# Substitutions in a minibinder against a Lysinibacillus nucleotide pyrophosphohydrolase

The target, a nucleotide pyrophosphohydrolase from Lysinibacillus: MELNKFQELSKRTMPFKGEPKNNIEYENGLTNYAMGLIGECAEVLSAANERDATLKELGDVSHYAFGILTLLGEKYEPLDNYFVEGSKEKLIDKIIILSGEISEQVKKFVFHRHELNSSKVKIALKMLIKNLIVLAEKYETTLEEICEMNIDKLKKRYPESFNVEDSKKRVDTVQ

The starting binder, 66 residues long: LQEKIEAAKERLKELEKKFKKVQGEKAANAGDKKIVDEKFKEAKKIMNQMKEVMKRLLKLARKMAQ

Predicted structure:
């Protein structure tokens, strides 16, 4: 699936509809997703380059990365003048370093009463996603395919969030 | 070396789980300022601990690749 479609579908598992309703919900969302991103990056290292385990964890990394972009109110756009190359190991290292930068900015905002540097977080997310795209190619697949598998997993875990037919019937029959 | 990497990953899993629990408790008790303040401090501490463990994990992974 296209990455913008993945971003839109991944919203369905957020604990709120549309926008966060208040500052607490927004701050909790940002910190939970930043910690989730770090946690899934550690799972990528744990996968020890095993293809299936690595691709599964890269899907989870993507979920949190695009989720933070959504929380910023941003749609994914590719970074055209940022060139990524390197081994699987170097690409994973860059993803981890960028996840740490994002986490630091979120921590400063939530816990140190700094204004959120959303431009810095957004650029770091786009760079991280570019590293994910190139890393997927190193595993002879695409980030789009990894994201498709992640959505299939989320549909199994949260069937009501992804069942458009059930949502329409619920509006008509049960509240 | 591999054992140290695995231990660091398990520590991160524990911290993330604890962080999500603390954030949930903070939200569930939003009307109690004393509990909110306590959970805020705890969440900050957990985030700092995760940062340190992740820095160690990255160093170990780089060392293993050499």
């Amino acid at each position: 699936m296209e990455l913008n479609k993945f971003q839109e579908l991944s919203k369905r598992t957020m604990p709120f509809k549309g926008e966060p309703k208040n500052n607490i919900e927004y701050e909790n969302g940002l910190t939970n997703y930043a910690m989730g991103l770090i946690g899934e990056c550690a799972e990528v290292l744990s996968a020890a380059n095993e293809r299936d385990a690595t691709l599964k964890e890269l899907g989870d990394v993507s979920h949190y990365a695009f989720g933070i972009l959504t929380l910023l109110g941003e749609k994914y756009e590719p970074l055209d003048n940022y060139f990524v190359e390197g081994s699987k190991e170097k690409l994973i290292d860059k993803i981890i370093i960028l996840s740490g930068e994002i986490s630091e900015q979120v921590k400063k905002f939530v816990f140190h009463r700094h204004e959120l540097n959303s431009s810095k977080v957004k650029i770091a997310l786009k760079m991280l996603i570019k590293n994910l795209i190139v890393l997927a190619e190193k595993y002879e697949t695409t980030l789009e395919e990894i994201c498709e598998m992640n959505i299939d997993k989320l549909k199994k875990r949260y069937p009501e969030s992804f069942n458009v037919e059930d949502s329409k019937k619920r509006v008509d029959t049960v509240q | 070396l591999q054992e140290k990497i695995e231990a660091a990953k398990e520590r991160l899993k524990e911290l993330e789980k604890k962080f999500k629990k603390v954030q949930g408790e903070k939200a569930a008790n939003a009307g109690d300022k004393k509990i909110v303040d306590e959970k805020f401090k705890e969440a900050k501490k957990i985030m700092n601990q995760m940062k340190e463990v992740m820095k160690r994990l990255l160093k170990l992974a780089r060392k293993m690749a050499q």

The site was almost entirely helical. One stretch of the target, from Asn28 to Ser46, offered the nonpolar side chains of Met35, Ile38 and Leu45. Another, from Glu89 to Phe111, mixed greasy residues such as Ile96 and Phe111 with the charges of Asp93, Glu104 and Lys107. The binder laid two helices across this surface, the second making most of the contacts.

All structures and binding effects described here were computed, and none was measured. Each variant was compared with its parent, the best design up to that point.

## Methionine in place of Lys44

Lys44, on the binder's second helix, rested against the target's Phe111. With methionine there, predicted binding was essentially unchanged, and the substitution was not kept. Methionine met the same ring, suggesting that the hydrocarbon part of lysine already did this job.

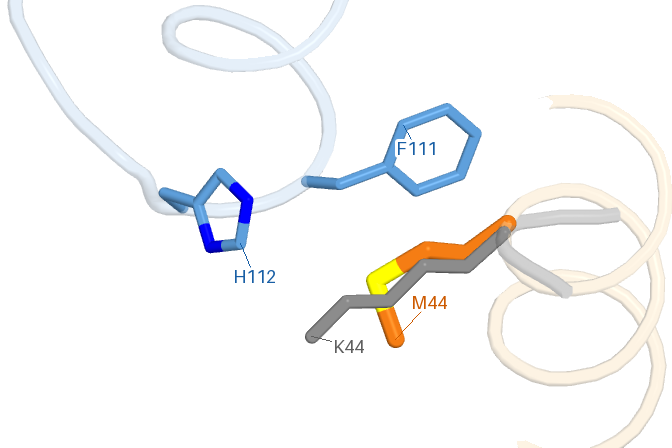
Methionine (orange) in place of binder Lys44 (gray), with target Phe111 and His112 in blue. In every panel, a dashed line is a polar contact in that particular model; the text goes by what most predictions agree on, which may be fewer bonds.

## Aspartate in place of Gln23

On the binder's first helix, Gln23 hydrogen-bonded to the target's Asn28 and Thr31 and touched its Asn32. The aspartate variant was predicted to bind more weakly, so glutamine stayed. The variant could not be placed reliably on the target, which left no contacts to interpret. Possibly a negative charge was unwelcome among these neutral polar groups.

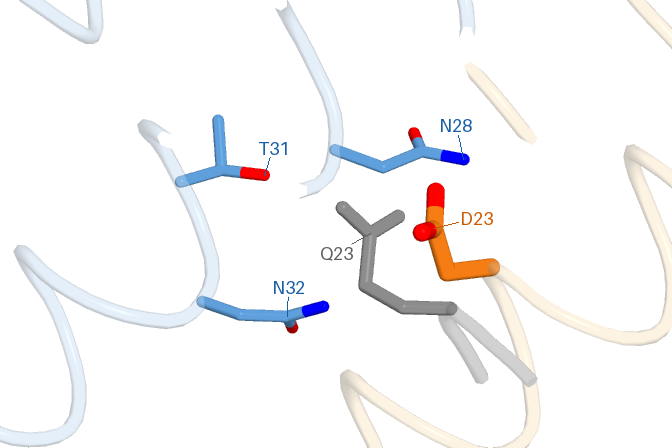
Aspartate in place of binder Gln23, with target Asn28, Thr31 and Asn32.

## Leucine in place of Lys51

Binder Lys51, midway along the second helix, formed a salt bridge with target Glu104 but also lay near the positive charge of target Lys107. Leucine brought a large predicted gain, and this variant became the parent.

The new side chain packed against the target's Ile38 and Lys107, while binder Phe19, Met47 and Met50 picked up contacts with target Phe111, Thr31 and Ile38, respectively. Trading charge repulsion for nonpolar contact was probably worth more than the salt bridge.

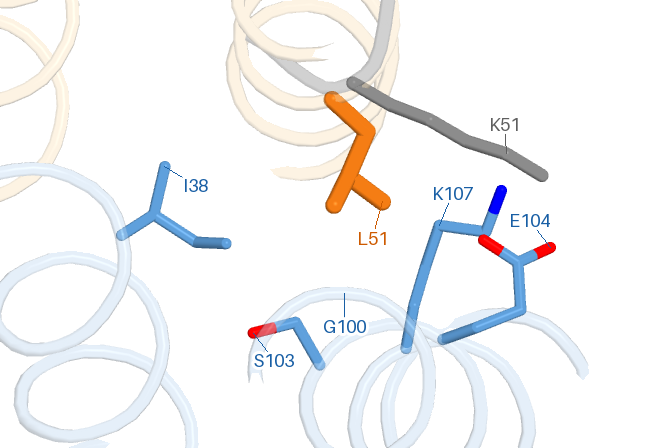
Leucine in place of binder Lys51, with target Ile38, Ser103, Glu104 and Lys107.

## Tryptophan in place of Ala43

The methyl group of Ala43, on the binder's second helix, sat against target Phe111. Tryptophan made a far poorer predicted binder and was dropped. Its ring lay on target Thr31 instead. Although the first helix made some new contacts, binder Phe19 lost Phe111, binder Gln23 lost both hydrogen bonds, and binder Glu16 approached the like charge of target Glu40. The indole was likely too large to fit without disturbing its surroundings.

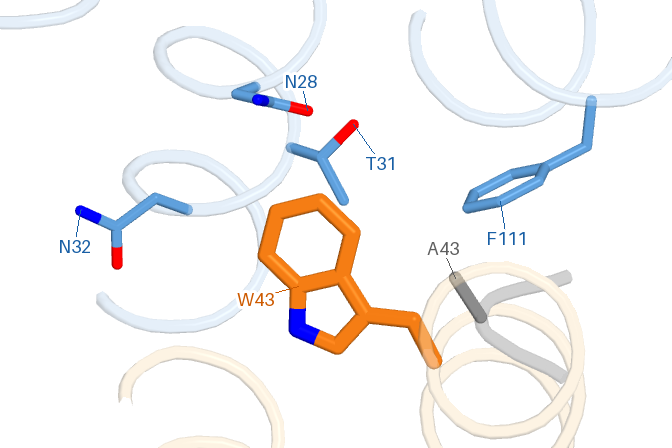
Tryptophan in place of binder Ala43, with target Asn28, Thr31, Asn32 and Phe111.

## Phenylalanine in place of Met47

From the binder's second helix, Met47 spanned both halves of the site, touching target Thr31, Met35, Ser103, Lys107 and Phe111. The phenylalanine variant was expected to bind about as well as the parent, which was retained. The ring held those contacts and added target Ala34, but binder Leu51 lost target Ile38, and the two effects may have cancelled.

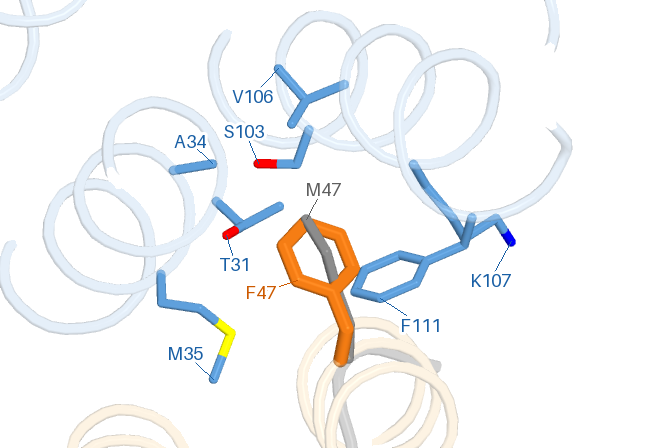
Phenylalanine in place of binder Met47, with target Thr31, Ala34, Met35 and Phe111.

## Tyrosine in place of Met47

The same methionine, with its five target neighbours, was next replaced by tyrosine. This variant was predicted to bind more tightly and became the parent.

Tyrosine packed as phenylalanine had and also hydrogen-bonded to the backbone of target Ser103. Farther off, binder Gln2 and Ile5 engaged the target around Ser46, while binder Lys26 lost target Asn28 and binder Met50 and Leu51 lost target Ile38. A ring with a polar tip may have suited the pocket, though these wider shifts made the hydroxyl's share uncertain.

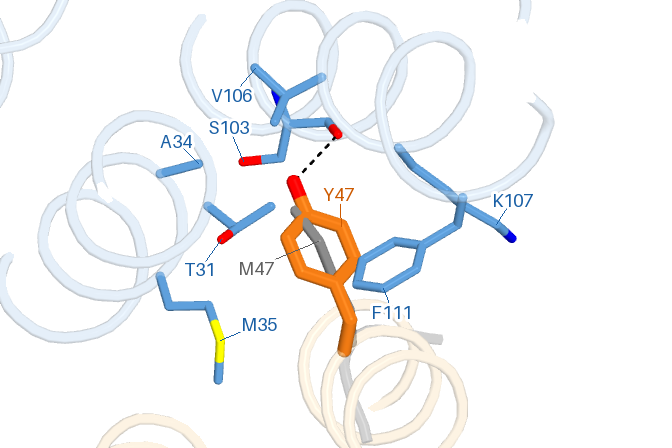
Tyrosine in place of binder Met47, with target Ala34, Met35, Ser103, Lys107 and Phe111.

## Asparagine in place of Met54

In this parent, Met54 of the binder's second helix lay against target Ile38 and Gly100. Asparagine gave a better predicted binder and was carried forward. It kept the Ile38 contact and hydrogen-bonded to the backbone of target Ile96. Binder Met50, Leu51 and Leu57 also gained contacts with target Ile38, Ser103 and Ile96, respectively, so the shorter side chain may have let the helix settle more snugly.

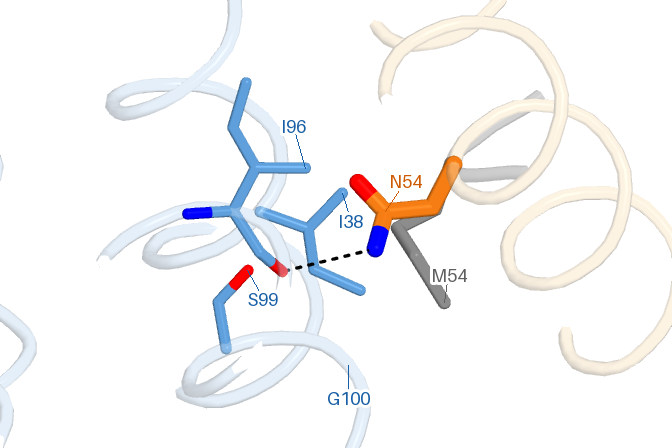
Asparagine in place of binder Met54, with target Ile38, Ile96, Ser99 and Gly100.

## Methionine in place of Lys44, with Asn54 present

Binder Lys44 still leaned on target Phe111 when methionine was tried in the updated parent. Again there was no appreciable predicted gain or loss, and lysine stayed. Methionine simply took over the same contact, as it had in the starting design.

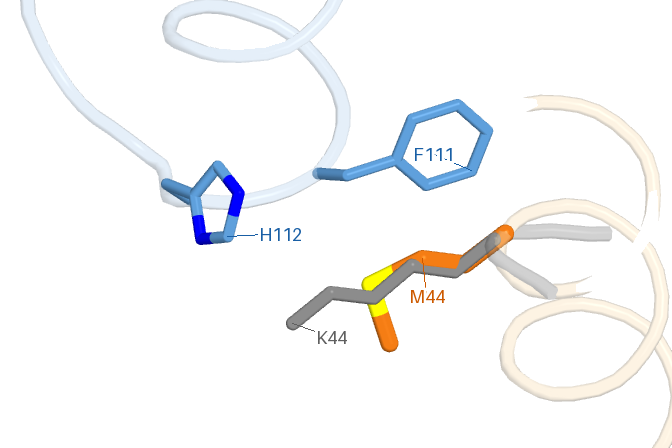
Methionine in place of binder Lys44, beside target Phe111 and His112.

## Lysine in place of Glu6

Glu6, early in the binder's first helix, hydrogen-bonded to target Ser46. Reversing its charge with lysine left predicted binding about level, and the parent stood. Lysine found no lasting partner, and binder Gln2 lost its bond to the Ser46 backbone, which suggested that neither bond contributed much.

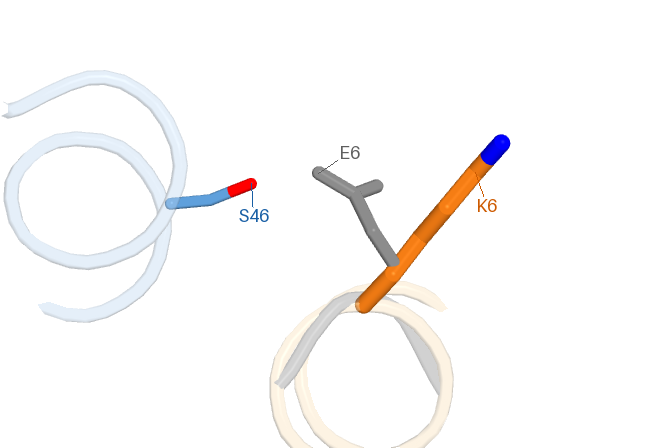
Lysine in place of binder Glu6, with target Ser46.

## Phenylalanine in place of Tyr47

Binder Tyr47 sat among target Thr31, Met35, Ser103, Lys107 and Phe111, bonded to the Ser103 backbone. With phenylalanine, which lacks the hydroxyl, the design was predicted to bind about equally well, and tyrosine was retained.

The ring kept all five neighbours and added target Ala34. The hydrogen bond therefore seemed dispensable in this parent. The contacts did not explain why phenylalanine had matched methionine earlier yet matched tyrosine here.

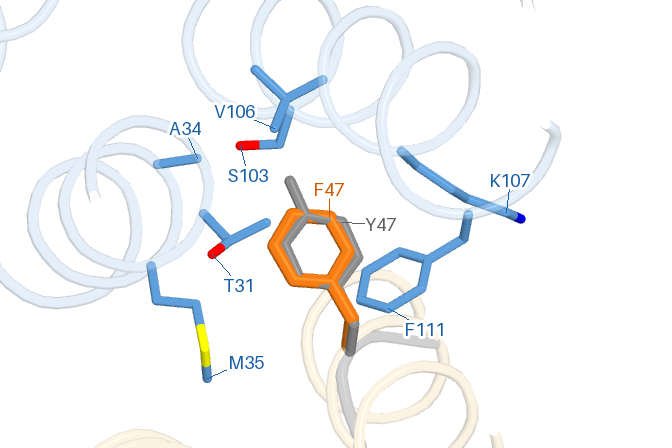
Phenylalanine in place of binder Tyr47, with target Ala34, Met35, Ser103, Lys107 and Phe111.

## Threonine in place of Gln23

By now binder Gln23 hydrogen-bonded only to target Asn28. Threonine made little predicted difference and was not adopted. It merely grazed Asn28, so the bond appeared expendable. The earlier predicted loss with aspartate may thus have owed more to charge than to length, although the parents differed.

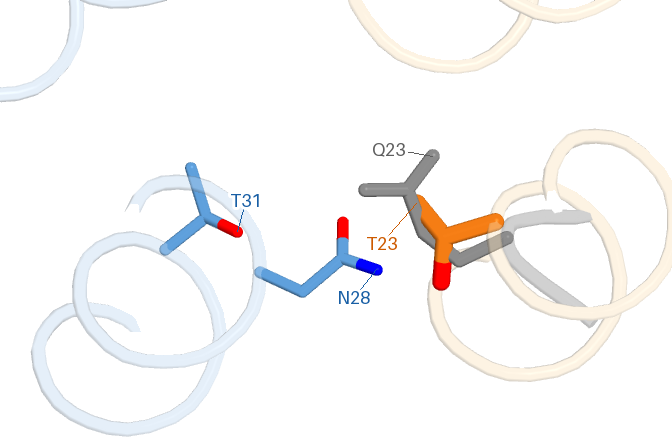
Threonine in place of binder Gln23, with target Asn28 and Thr31.

## Histidine in place of Gln2

Near the binder's amino terminus, Gln2 hydrogen-bonded to the backbone of target Ser46. The histidine variant was expected to be neither a stronger nor a weaker binder, and glutamine remained. Histidine gave up the bond and only brushed Asn49 in a target loop. Helix ends often fray, which may be why this mattered so little.

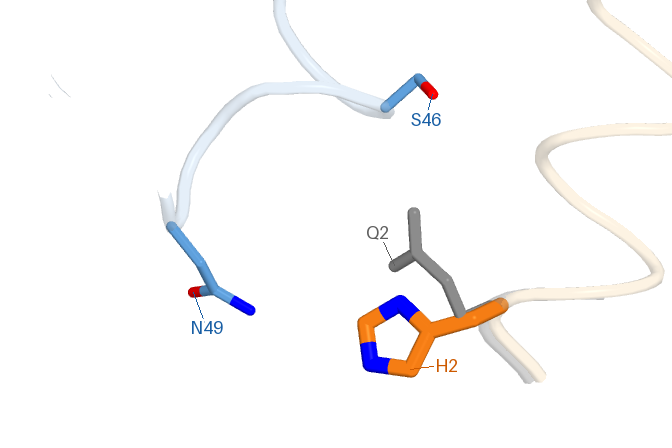
Histidine in place of binder Gln2, with target Ser46 and Asn49.

## Methionine in place of Phe19

Phe19, on the binder's first helix, contacted target Thr31, Met35 and Phe111. With methionine the design was predicted to bind better, and it became the parent.

Methionine kept Thr31 and Met35 but no longer reached Phe111. Binder Leu12 and Glu16 now met target Gly39 and Met35, respectively, and binder Gln23 touched target Asn28 without bonding to it. A slimmer, flexible side chain plausibly helped the first helix lie along the target.

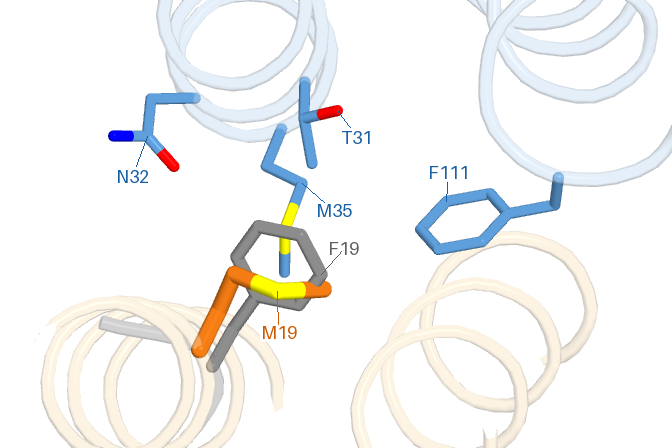
Methionine in place of binder Phe19, with target Thr31, Asn32, Met35 and Phe111.

## Methionine in place of Leu58

Late in the binder's second helix, Leu58 nestled against target Asp93, Ile96 and Ile97. Predicted binding hardly moved with methionine, so leucine was kept. Methionine held both isoleucines but left Asp93, which binder Ala61 now touched. The second helix also gained contacts with target Lys90 and Lys107, while binder Leu12 lost target Gly39, apparently a rearrangement without net benefit.

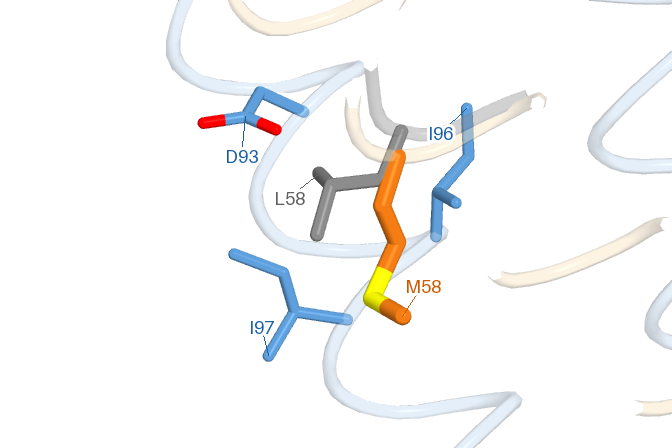
Methionine in place of binder Leu58, with target Asp93, Ile96 and Ile97.

## Alanine in place of Met50

Met50, on the binder's second helix, covered target Met35 and Ile38. Trimming it to alanine gave a comparable predicted binder, and the parent stood. Alanine reached only Met35, and binder Met64 lost target Leu45. In possible compensation, binder Lys9 bonded to target Ser46, binder Leu57 met target Cys41, and binder Asn54 recovered its bond to target Ile96, which had lapsed in the parent.

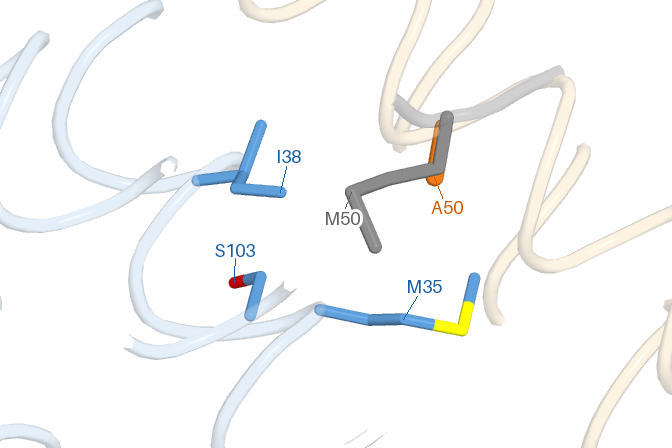
Alanine in place of binder Met50, with target Met35, Ile38 and Ser103.

## The final design and what the predictions favored

The best design overall: LQEKIEAAKERLKELEKKMKKVQGEKAANAGDKKIVDEKFKEAKKIYNQMLEVNKRLLKLARKMAQ

It carried methionine in place of Phe19, tyrosine in place of Met47, leucine in place of Lys51 and asparagine in place of Met54. Its interface was modelled with confidence, and it was predicted to bind far more tightly than the starting design.

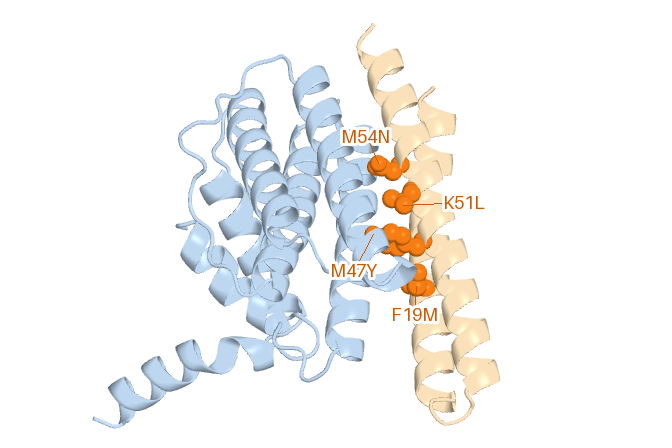
The final complex, with the target pale blue, the binder pale orange and the side chains that differ from the start as orange spheres.

The predictions favored a largely nonpolar binder face over the target's Met35, Ile38, Ile96 and Phe111. The largest predicted gain came from leucine at binder position 51, where lysine had faced a like charge. Position 47 had the broadest contacts and suited tyrosine, with phenylalanine comparable in a later parent. Less bulk was favored at two other binder positions, with a small amide at 54 and a flexible nonpolar chain at 19. Position 58 accepted leucine or methionine, and positions 2, 6, 44 and 50 tolerated the substitutions tried. Salt bridges from binder Lys9 and Lys13 to target Glu43, and from binder Arg62 to target Asp93, flanked this face, but their worth was untested.

On the binder, the predictions argued against lysine at 51, aspartate at 23, where a neutral polar side chain served, and a residue as bulky as tryptophan at 43, where alanine fitted against the target's Phe111.